User: The target is a DUF1934 domain-containing protein from Lapidilactobacillus.

Target sequence: MVPHTAIQVQLTTKIDQGGVIETHQFTETGELTQKGTTLYLRYQEHQGEQPAVPVTFKLQTDQLLLTRGTTELRSQLLFQEQQTTTGQYQTVYGNLALTTQTTKFQVELDLPHLTGQIAVDYQLFSGDNLLGKYELRLIFNK

Starting antibody Fv: VH: EVQLQQSGAELVKPGASVKISCKASGYTVTAYRANWVKQSRGKSLEWIGYINLYIGNTNYNQRFKGKATLTVDKSSSTAYIQLNSLTSEDSAVYYCARDPSYEIPFFAYWGQGTSVTVSS VL: DIVMTQTTSSLSASLGDRVTISCRASQDINNRLNWYQQKPDGTVKLLLYYNTNLASGVPSRFSGSGSGTDYSLTISNLEPEDIATYYCQQLSYLPYTFGGGTKLEIK

Structure prediction before any mutation:
């Protein structure tokens, strides 16, 4: 079908940590791969002069797995609508087991035109400790 | 390994200003915030504020507004603190501490500290 | 501001001992609490993050416990390198605040 296709990715993440709000935005070239009902969106995320960070969105019918980083600094977050899931945040000085609470999960795809939108709102916890509230918005197109 | 290098010790007179630098040296640094911390002799640590190294926004402890100014050189990922109108109460060791991710604050990496001595 | 209180400012113990350092917050901080070790030369190192998570390279004889407003750092089998001052810090509410420190000396 369209097993390996170049796309443009725009990712905006609004972060609320204790009432302090930051917005991070990335515009990158990536690739889209479809395997059955699973869609893979991959790109290298650039942050100024720092090394690029590999990012993978694995989208399935009712869930999204976000993997960011390499073995030395890596996070894995699973999003399922109205669900609490487990994830990991690995750093060079330690690992933090995460609980992800997804409060919004909306996906709109037009794969014949190579466009789509993903909106995920979630909260991250370590144990009972709220780390932050996040609004993730991804747009891709050819 | 990740190492934060701060500029050297300062001996200054009252009323002067100083500017302290903090630069990451290391290939694994994805540091998004630089925090600054003050420690007066024989006393605890006080958070001054942070600067986001990427977008340049700042957040100050109210006690240090007007005393401290945080800036960044994004091209070198160097964070700075400028201390103005110095008095003897500003004599302290100043630390930078950086977060490895914008998602989770850790104060994970600390600089060696910069001693500022204000004497007449 | 959240007040972090370490009521014991100084502590003496023998090598091999088990010591506990307390930290109390003026309100619930939801386990967003770090522990730091400051060596006599001024070097600061993260020991534990978010209460119970051991930082990489930190010996397993260090552990954290507590919840809500009351937290503790436990050091078992004290070693000579554990001579330091220990600080707690809350990360729930700005401004981030530190405890007053607990200086550990070995007899």
């Amino acid at each position: 079908m369209v097993p390996h296709t170049a796309i443009q990715v725009q990712l905006t993440t609004k972060i609320d940590q204790g009432g302090v709000i930051e917005t991070h935005q990335f515009t990158e070239t990536g690739e889209l791969t479809q395997k059955g009902t699973t869609l893979y969106l991959r790109y290298q995320e650039h942050q100024g002069e720092q090394p690029a960070v590999p990012v993978t969105f694995k989208l399935q019918t009712d869930q999204l797995l976000l993997t960011r980083g390499t073995t030395e600094l890596r996070s894995q977050l699973l999003f399922q609508e109205q669900q609490t899931t487990t994830g990991q945040y690995q750093t060079v000085y330690g690992n933090l087991a995460l609980t992800t609470q997804t409060t919004k999960f909306q996906v709109e795809l037009d794969l014949p035109h190579l466009t789509g939108q993903i909106a995920v709102d979630y909260q991250l916890f370590s144990g009972d400790n709220l780390l932050g509230k996040y609004e993730l918005r991804l747009i891709f197109n050819k | 390994e990740v190492q934060l290098q701060q500029s050297g010790a300062e001996l200054v007179k009252p009323g002067a200003s100083v500017k302290i630098s903090c630069k990451a040296s290391g290939y694994t640094v994805t540091a998004y915030r630089a925090n600054w911390v003050k420690q007066s002799r024989g006393k605890s640590l006080e958070w001054i504020g942070y600067i986001n190294l990427y977008i340049g926004n700042t957040n100050y402890n109210q006690r240090f507004k007007g005393k401290a100014t945080l800036t960044v050189d994004k091209s070198s990922s160097t964070a700075y603190i400028q201390l103005n109108s110095l008095t003897s109460e500003d004599s302290a060791v100043y630390y930078c501490a950086r977060d490895p991710s914008y998602e989770i604050p850790f104060f994970a990496y600390w600089g060696q500290g910069t001693s500022v001595t204000v004497s007449s | 501001d959240i007040v972090m209180t370490q009521t014991t400012s100084s502590l003496s113990a023998s090598l091999g001992d088990r010591v506990t350092i307390s930290c109390r917050a003026s309100q619930d901080i939801n386990n967003r609490l770090n522990w730091y070790q400051q060596k006599p030369d001024g070097t600061v190192k993260l020991l534990l993050y978010y209460n119970t998570n051991l930082a990489s390279g930190v010996p397993s004889r260090f552990s954290g416990s507590g919840s809500g407003t009351d937290y503790s750092l436990t050091i078992s089998n004290l070693e000579p390198e554990d001579i330091a001052t220990y600080y707690c810090q809350q990360l729930s509410y700005l401004p981030y605040t530190f405890g007053g420190g607990t200086k550990l000396e070995i007899k």

Advisor: All structures and binding changes discussed here are computed predictions, not experimental observations.

User: With each chain numbered sequentially, heavy and light marked H: and L:, and target residues unprefixed, what does H:Tyr27Leu in CDR-H1 do?

Advisor: It is predicted to be neutral. Tyrosine has no consistent target partner, while leucine rests against Glu72, apparently to little benefit. The starting design stays.

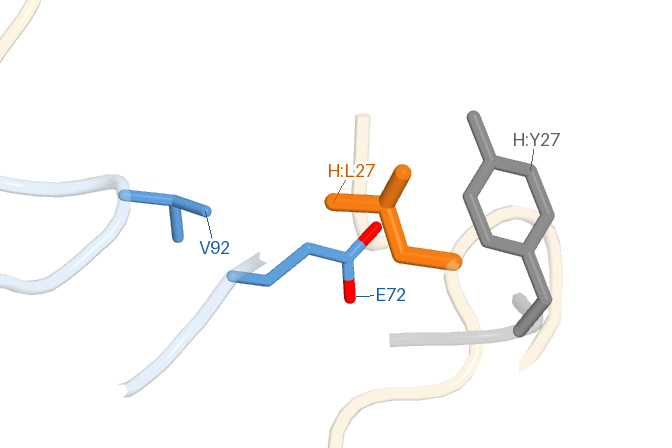
H:Tyr27Leu near Glu72 and Val92, with the old side chain gray, the new one orange and target residues blue. Only one of the repeated predictions is pictured each time, with dashes for its possible hydrogen bonds; the text goes by what most predictions agree on, which may be fewer bonds.

User: What about L:Ser56Asp in CDR-L2?

Advisor: Predicted affinity holds about level, so serine stays. Aspartate loses a hydrogen bond to the Val92 backbone but keeps the packing and backbone-to-backbone bond with Tyr93, which may matter more.

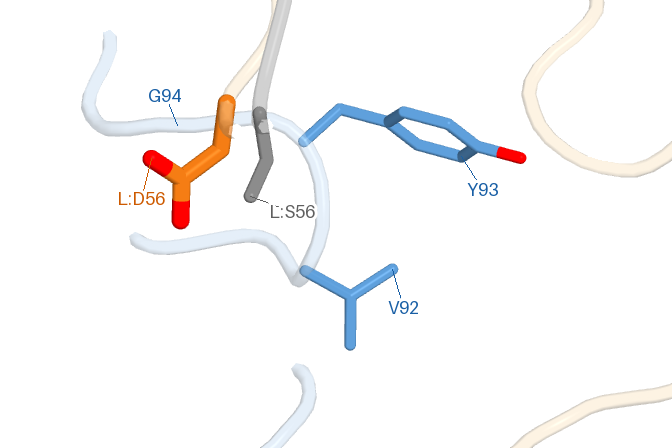
L:Ser56Asp beside Val92, Tyr93 and Gly94.

User: And H:Asn59Met in CDR-H2?

Advisor: The variant ranks about the same and is set aside. Methionine lies against Val20, which asparagine only grazes. Elsewhere, H:Glu103 gains contact with Leu124 and L:Asn31 loses contact with Asn129, so the changes may cancel.

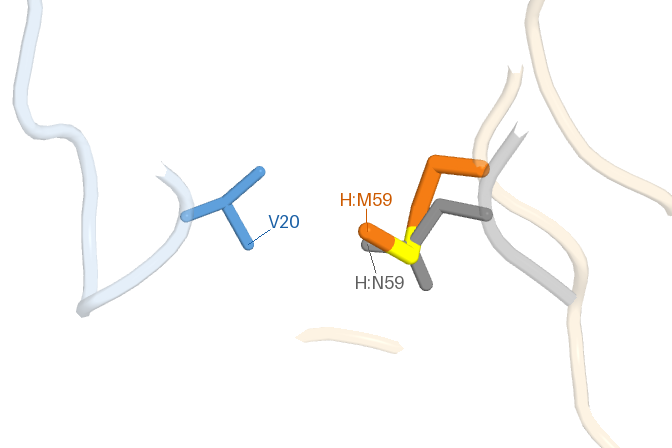
H:Asn59Met next to Val20.

User: How does L:Tyr50Arg in CDR-L2 fare?

Advisor: Predicted affinity falls, and tyrosine stays. Its ring sits against Leu96 and Leu131, whereas arginine yields no reliable model of the complex. A charged group probably suits this hydrophobic patch poorly.

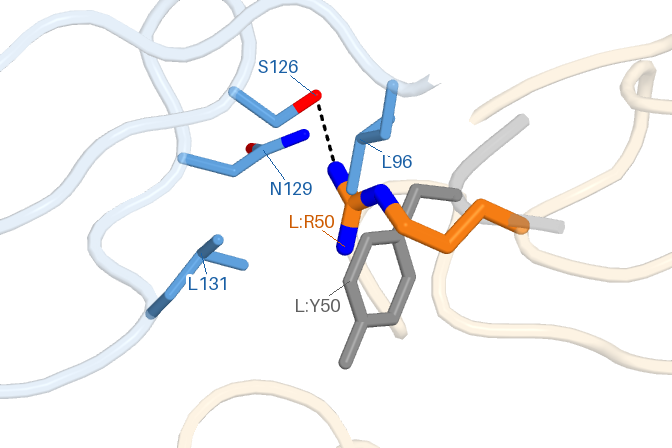
L:Tyr50Arg with Leu96, Ser126, Asn129 and Leu131.

User: What happens with H:Arg33Asp in CDR-H1?

Advisor: It is predicted to be deleterious and is dropped. Arginine hydrogen-bonds to Gln17 and forms a salt bridge with Glu22. Aspartate cannot be placed with confidence, but repulsion from the similarly charged Glu22 is a plausible cause.

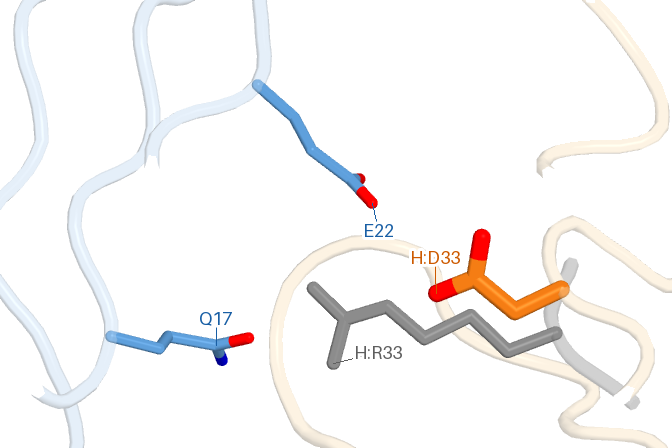
H:Arg33Asp with Gln17 and Glu22.

User: And H:Val29Leu, in the same loop?

Advisor: The modelled interaction gets stronger, making this the best design so far. Either residue merely brushes Gln50, so direct contacts do not explain the gain. H:Asn57 acquires a hydrogen bond to Glu22, perhaps because the larger leucine shifts the loops.

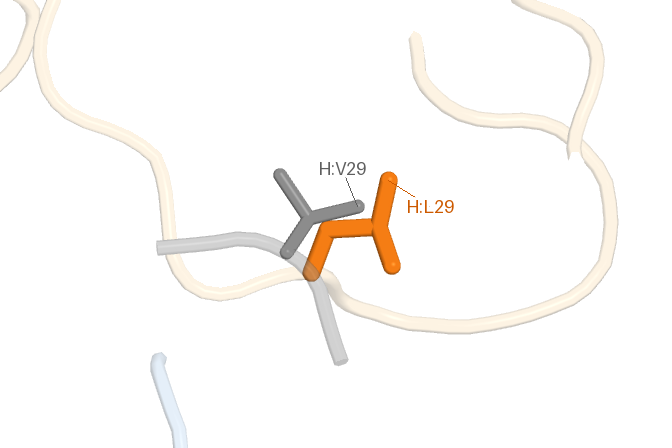
H:Val29Leu, with no target residue near enough to be drawn.

User: What does H:Asn52Asp + H:Glu103Asp do, in CDR-H2 and CDR-H3?

Advisor: The pair ranks lower than the best design so far and is discarded. H:Asn52 hydrogen-bonds to Glu22 and His24, while H:Glu103 touches Leu124 and bonds through its backbone to Gln17 and Tyr134. The variant has no dependable bound structure. An acid beside Glu22 or a shorter reach in CDR-H3 could be responsible, but their effects cannot be separated.

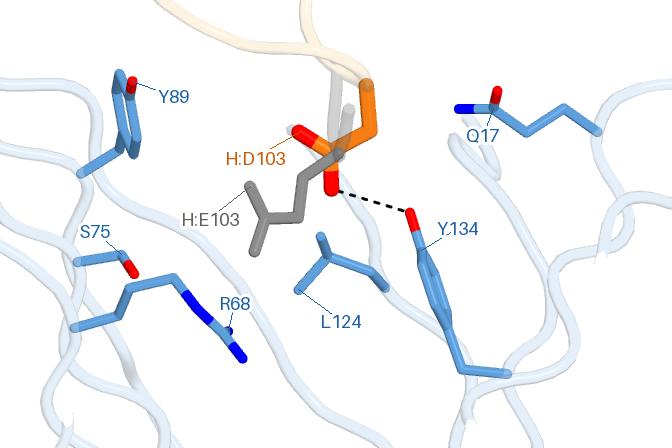
H:Glu103Asp among Gln17, Arg68, Tyr89, Leu124 and Tyr134.

User: Back in CDR-H1, what about H:Arg33Tyr?

Advisor: By the score it is roughly equivalent, so arginine stays. Tyrosine trades the Gln17 bond and the salt bridge for packing and a hydrogen bond with Glu22. H:Tyr50 and H:Asn57 lose their bonds to Glu22, while H:Thr30 gains one to the Pro51 backbone and H:Tyr32 one to Glu45. Positive charge therefore seems dispensable here.

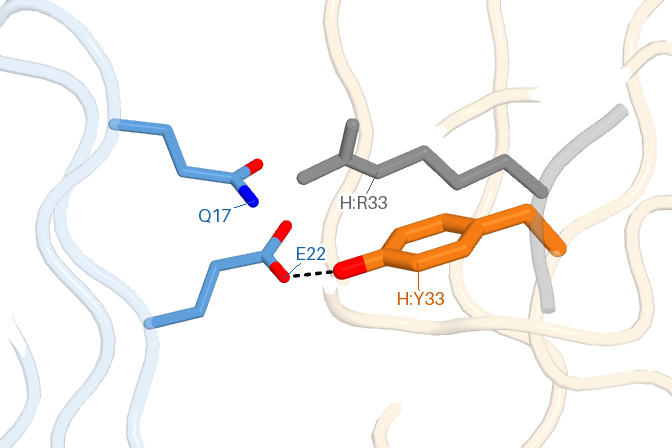
H:Arg33Tyr beside Gln17 and Glu22.

User: How about H:Asn57Phe + L:Leu94Phe, in CDR-H2 and CDR-L3?

Advisor: Predicted affinity rises, and both substitutions are carried forward. H:Phe57 gives up asparagine's hydrogen bond to Glu22 and lies against Val20 and Glu22, while L:Phe94 keeps leucine's contact with Val20. H:Tyr50 also settles against Glu22, though H:Tyr102 loses its bond to Arg68 and H:Ile104 its contact with Leu131. Broad rings may cover this target strand better, but neither can be credited alone.

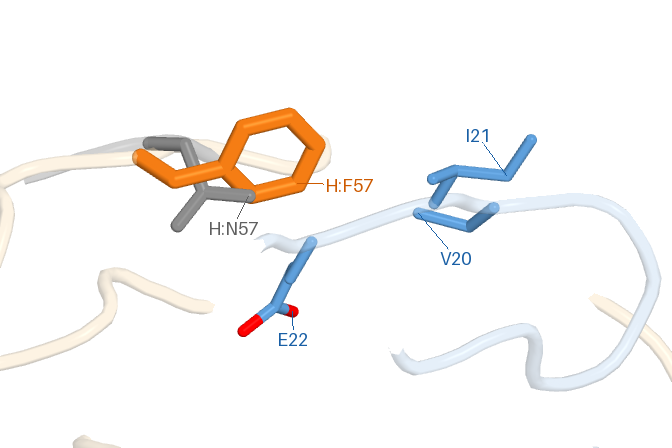
H:Asn57Phe alongside Val20, Ile21 and Glu22.

User: What follows from H:Tyr50Arg in CDR-H2?

Advisor: The modelled interaction gets much weaker, so the substitution is rejected. Tyrosine both presses against Glu22 and hydrogen-bonds to it. Arginine offers a complementary charge yet gives no trustworthy bound arrangement, suggesting that shape counts for more here.

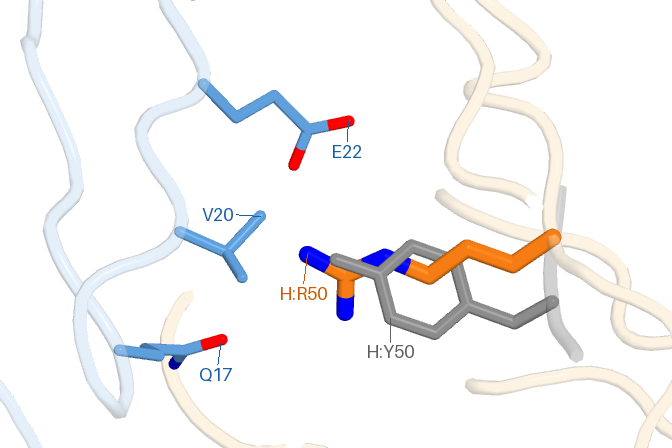
H:Tyr50Arg near Gln17, Val20 and Glu22.

User: And H:Tyr50His + L:Asn53Met, the latter in CDR-L2?

Advisor: This variant is far inferior by the score and is not kept. Neither new residue can be positioned reliably. L:Asn53 only skims Leu96, so losing tyrosine's hold on Glu22 is the likelier cause, although methionine may contribute.

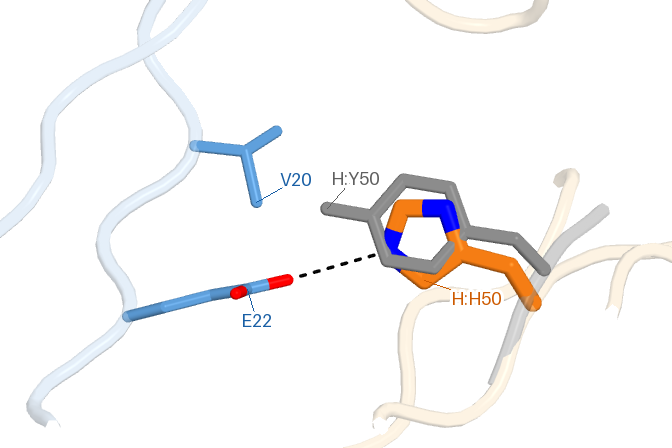
H:Tyr50His near Val20 and Glu22.

User: What does L:Arg32Ile in CDR-L1 do?

Advisor: It is predicted to be beneficial and joins the best design so far. Isoleucine forfeits arginine's hydrogen bond to the Leu130 backbone, keeps the contacts with Asn129 and Leu131, and adds Ser126. Elsewhere, H:Glu103 gains packing and a hydrogen bond with Tyr89, H:Phe106 meets Thr91, and the L:Asn30 backbone loses its bond to Asn129. A compact hydrophobic side chain may fit beside Leu131 better than a flexible, charged one.

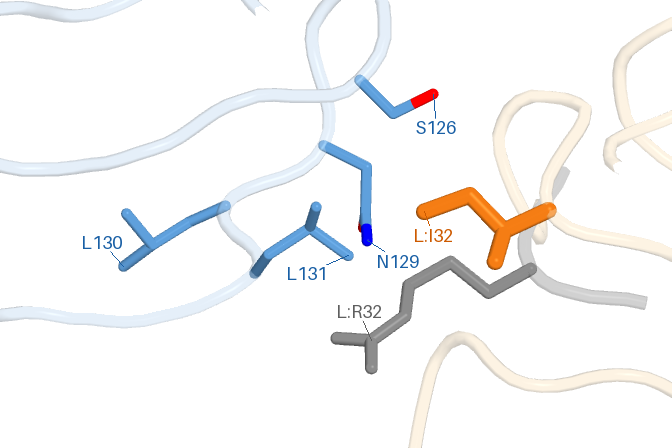
L:Arg32Ile with Ser126, Asn129, Leu130 and Leu131.

User: How does H:Tyr50Asn in CDR-H2 compare?

Advisor: Predicted affinity falls sharply, so tyrosine remains. Asparagine makes no lasting target contact, probably being too short to reach Glu22. H:Arg33 also loses its bond to Gln17, H:Glu103 its bond to Tyr122, and H:Asn59 its contact with Val20. New CDR-H1 contacts with Pro51 and Gln47 do not compensate.

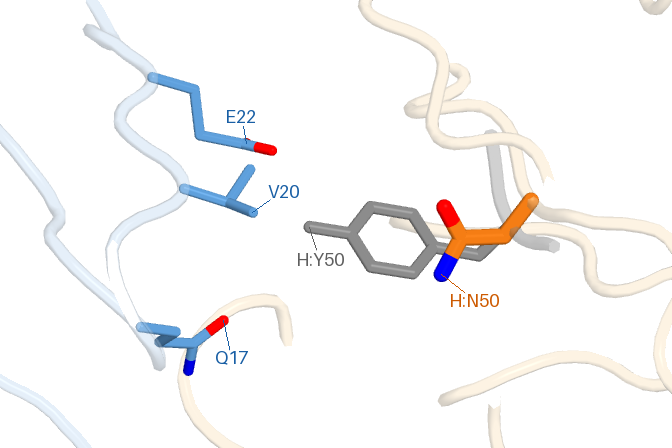
H:Tyr50Asn with Gln17, Val20 and Glu22.

User: And H:Tyr54Leu, also in CDR-H2?

Advisor: It ranks higher and is kept. Leucine preserves tyrosine's packing with Phe26 and Gln47 and also reaches His24. The H:Ala31 backbone gains a hydrogen bond to Gln47, while that of H:Glu103 loses one to Gln17. The smaller, branched side chain may nestle more easily against the target's rings.

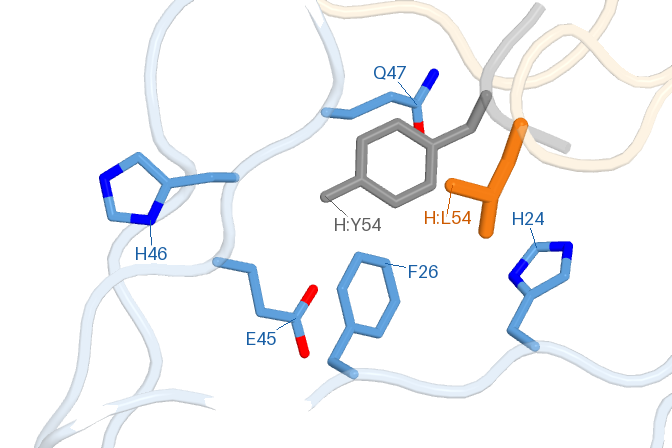
H:Tyr54Leu beside His24, Phe26 and Gln47.

User: Which design is best overall?

Advisor: The one carrying H:Val29Leu + H:Tyr54Leu + H:Asn57Phe + L:Arg32Ile + L:Leu94Phe. It ranks far higher than the start, and its interface is predicted with confidence.

Final sequence: VH: EVQLQQSGAELVKPGASVKISCKASGYTLTAYRANWVKQSRGKSLEWIGYINLLIGFTNYNQRFKGKATLTVDKSSSTAYIQLNSLTSEDSAVYYCARDPSYEIPFFAYWGQGTSVTVSS VL: DIVMTQTTSSLSASLGDRVTISCRASQDINNILNWYQQKPDGTVKLLLYYNTNLASGVPSRFSGSGSGTDYSLTISNLEPEDIATYYCQQLSYFPYTFGGGTKLEIK

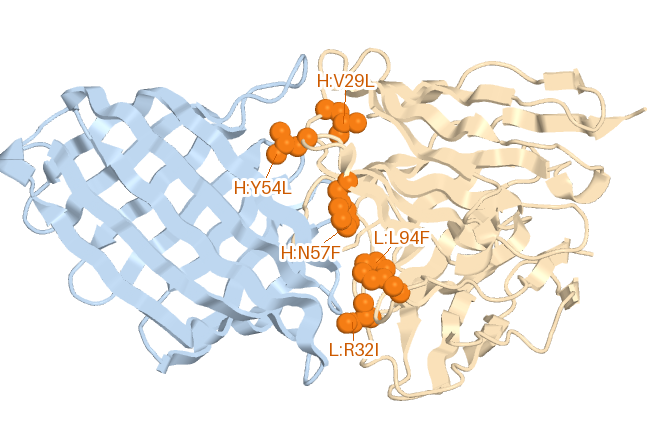
The final complex, with the target pale blue, the binder pale orange and substituted side chains as orange spheres.

User: What does this target want from a binder?

Advisor: The predictions favor hydrophobic packing around a retained polar network. H:Arg33, H:Tyr50 and H:Asn52 converge on Glu22, with tyrosine strongly preferred at H:50 and tolerated at H:33. Nearby, they favor phenylalanines at H:57 and L:94, taken together, over Val20, and leucine at H:54 against His24 and Phe26. Isoleucine suits L:32 beside Leu131, and leucine at H:29 seems to help indirectly.

In the model, H:Tyr102, H:Glu103, H:Ile104 and H:Phe106 also carry much of the interface, from Ile15 to Tyr89 and Tyr93, while L:Tyr49 and L:Tyr50 cover Leu96, though most of these positions are untested.

The predictions disfavor aspartate at H:33, arginine at L:50, paired aspartates at H:52 and H:103, and above all giving up the ring and hydroxyl that H:Tyr50 presents to Glu22.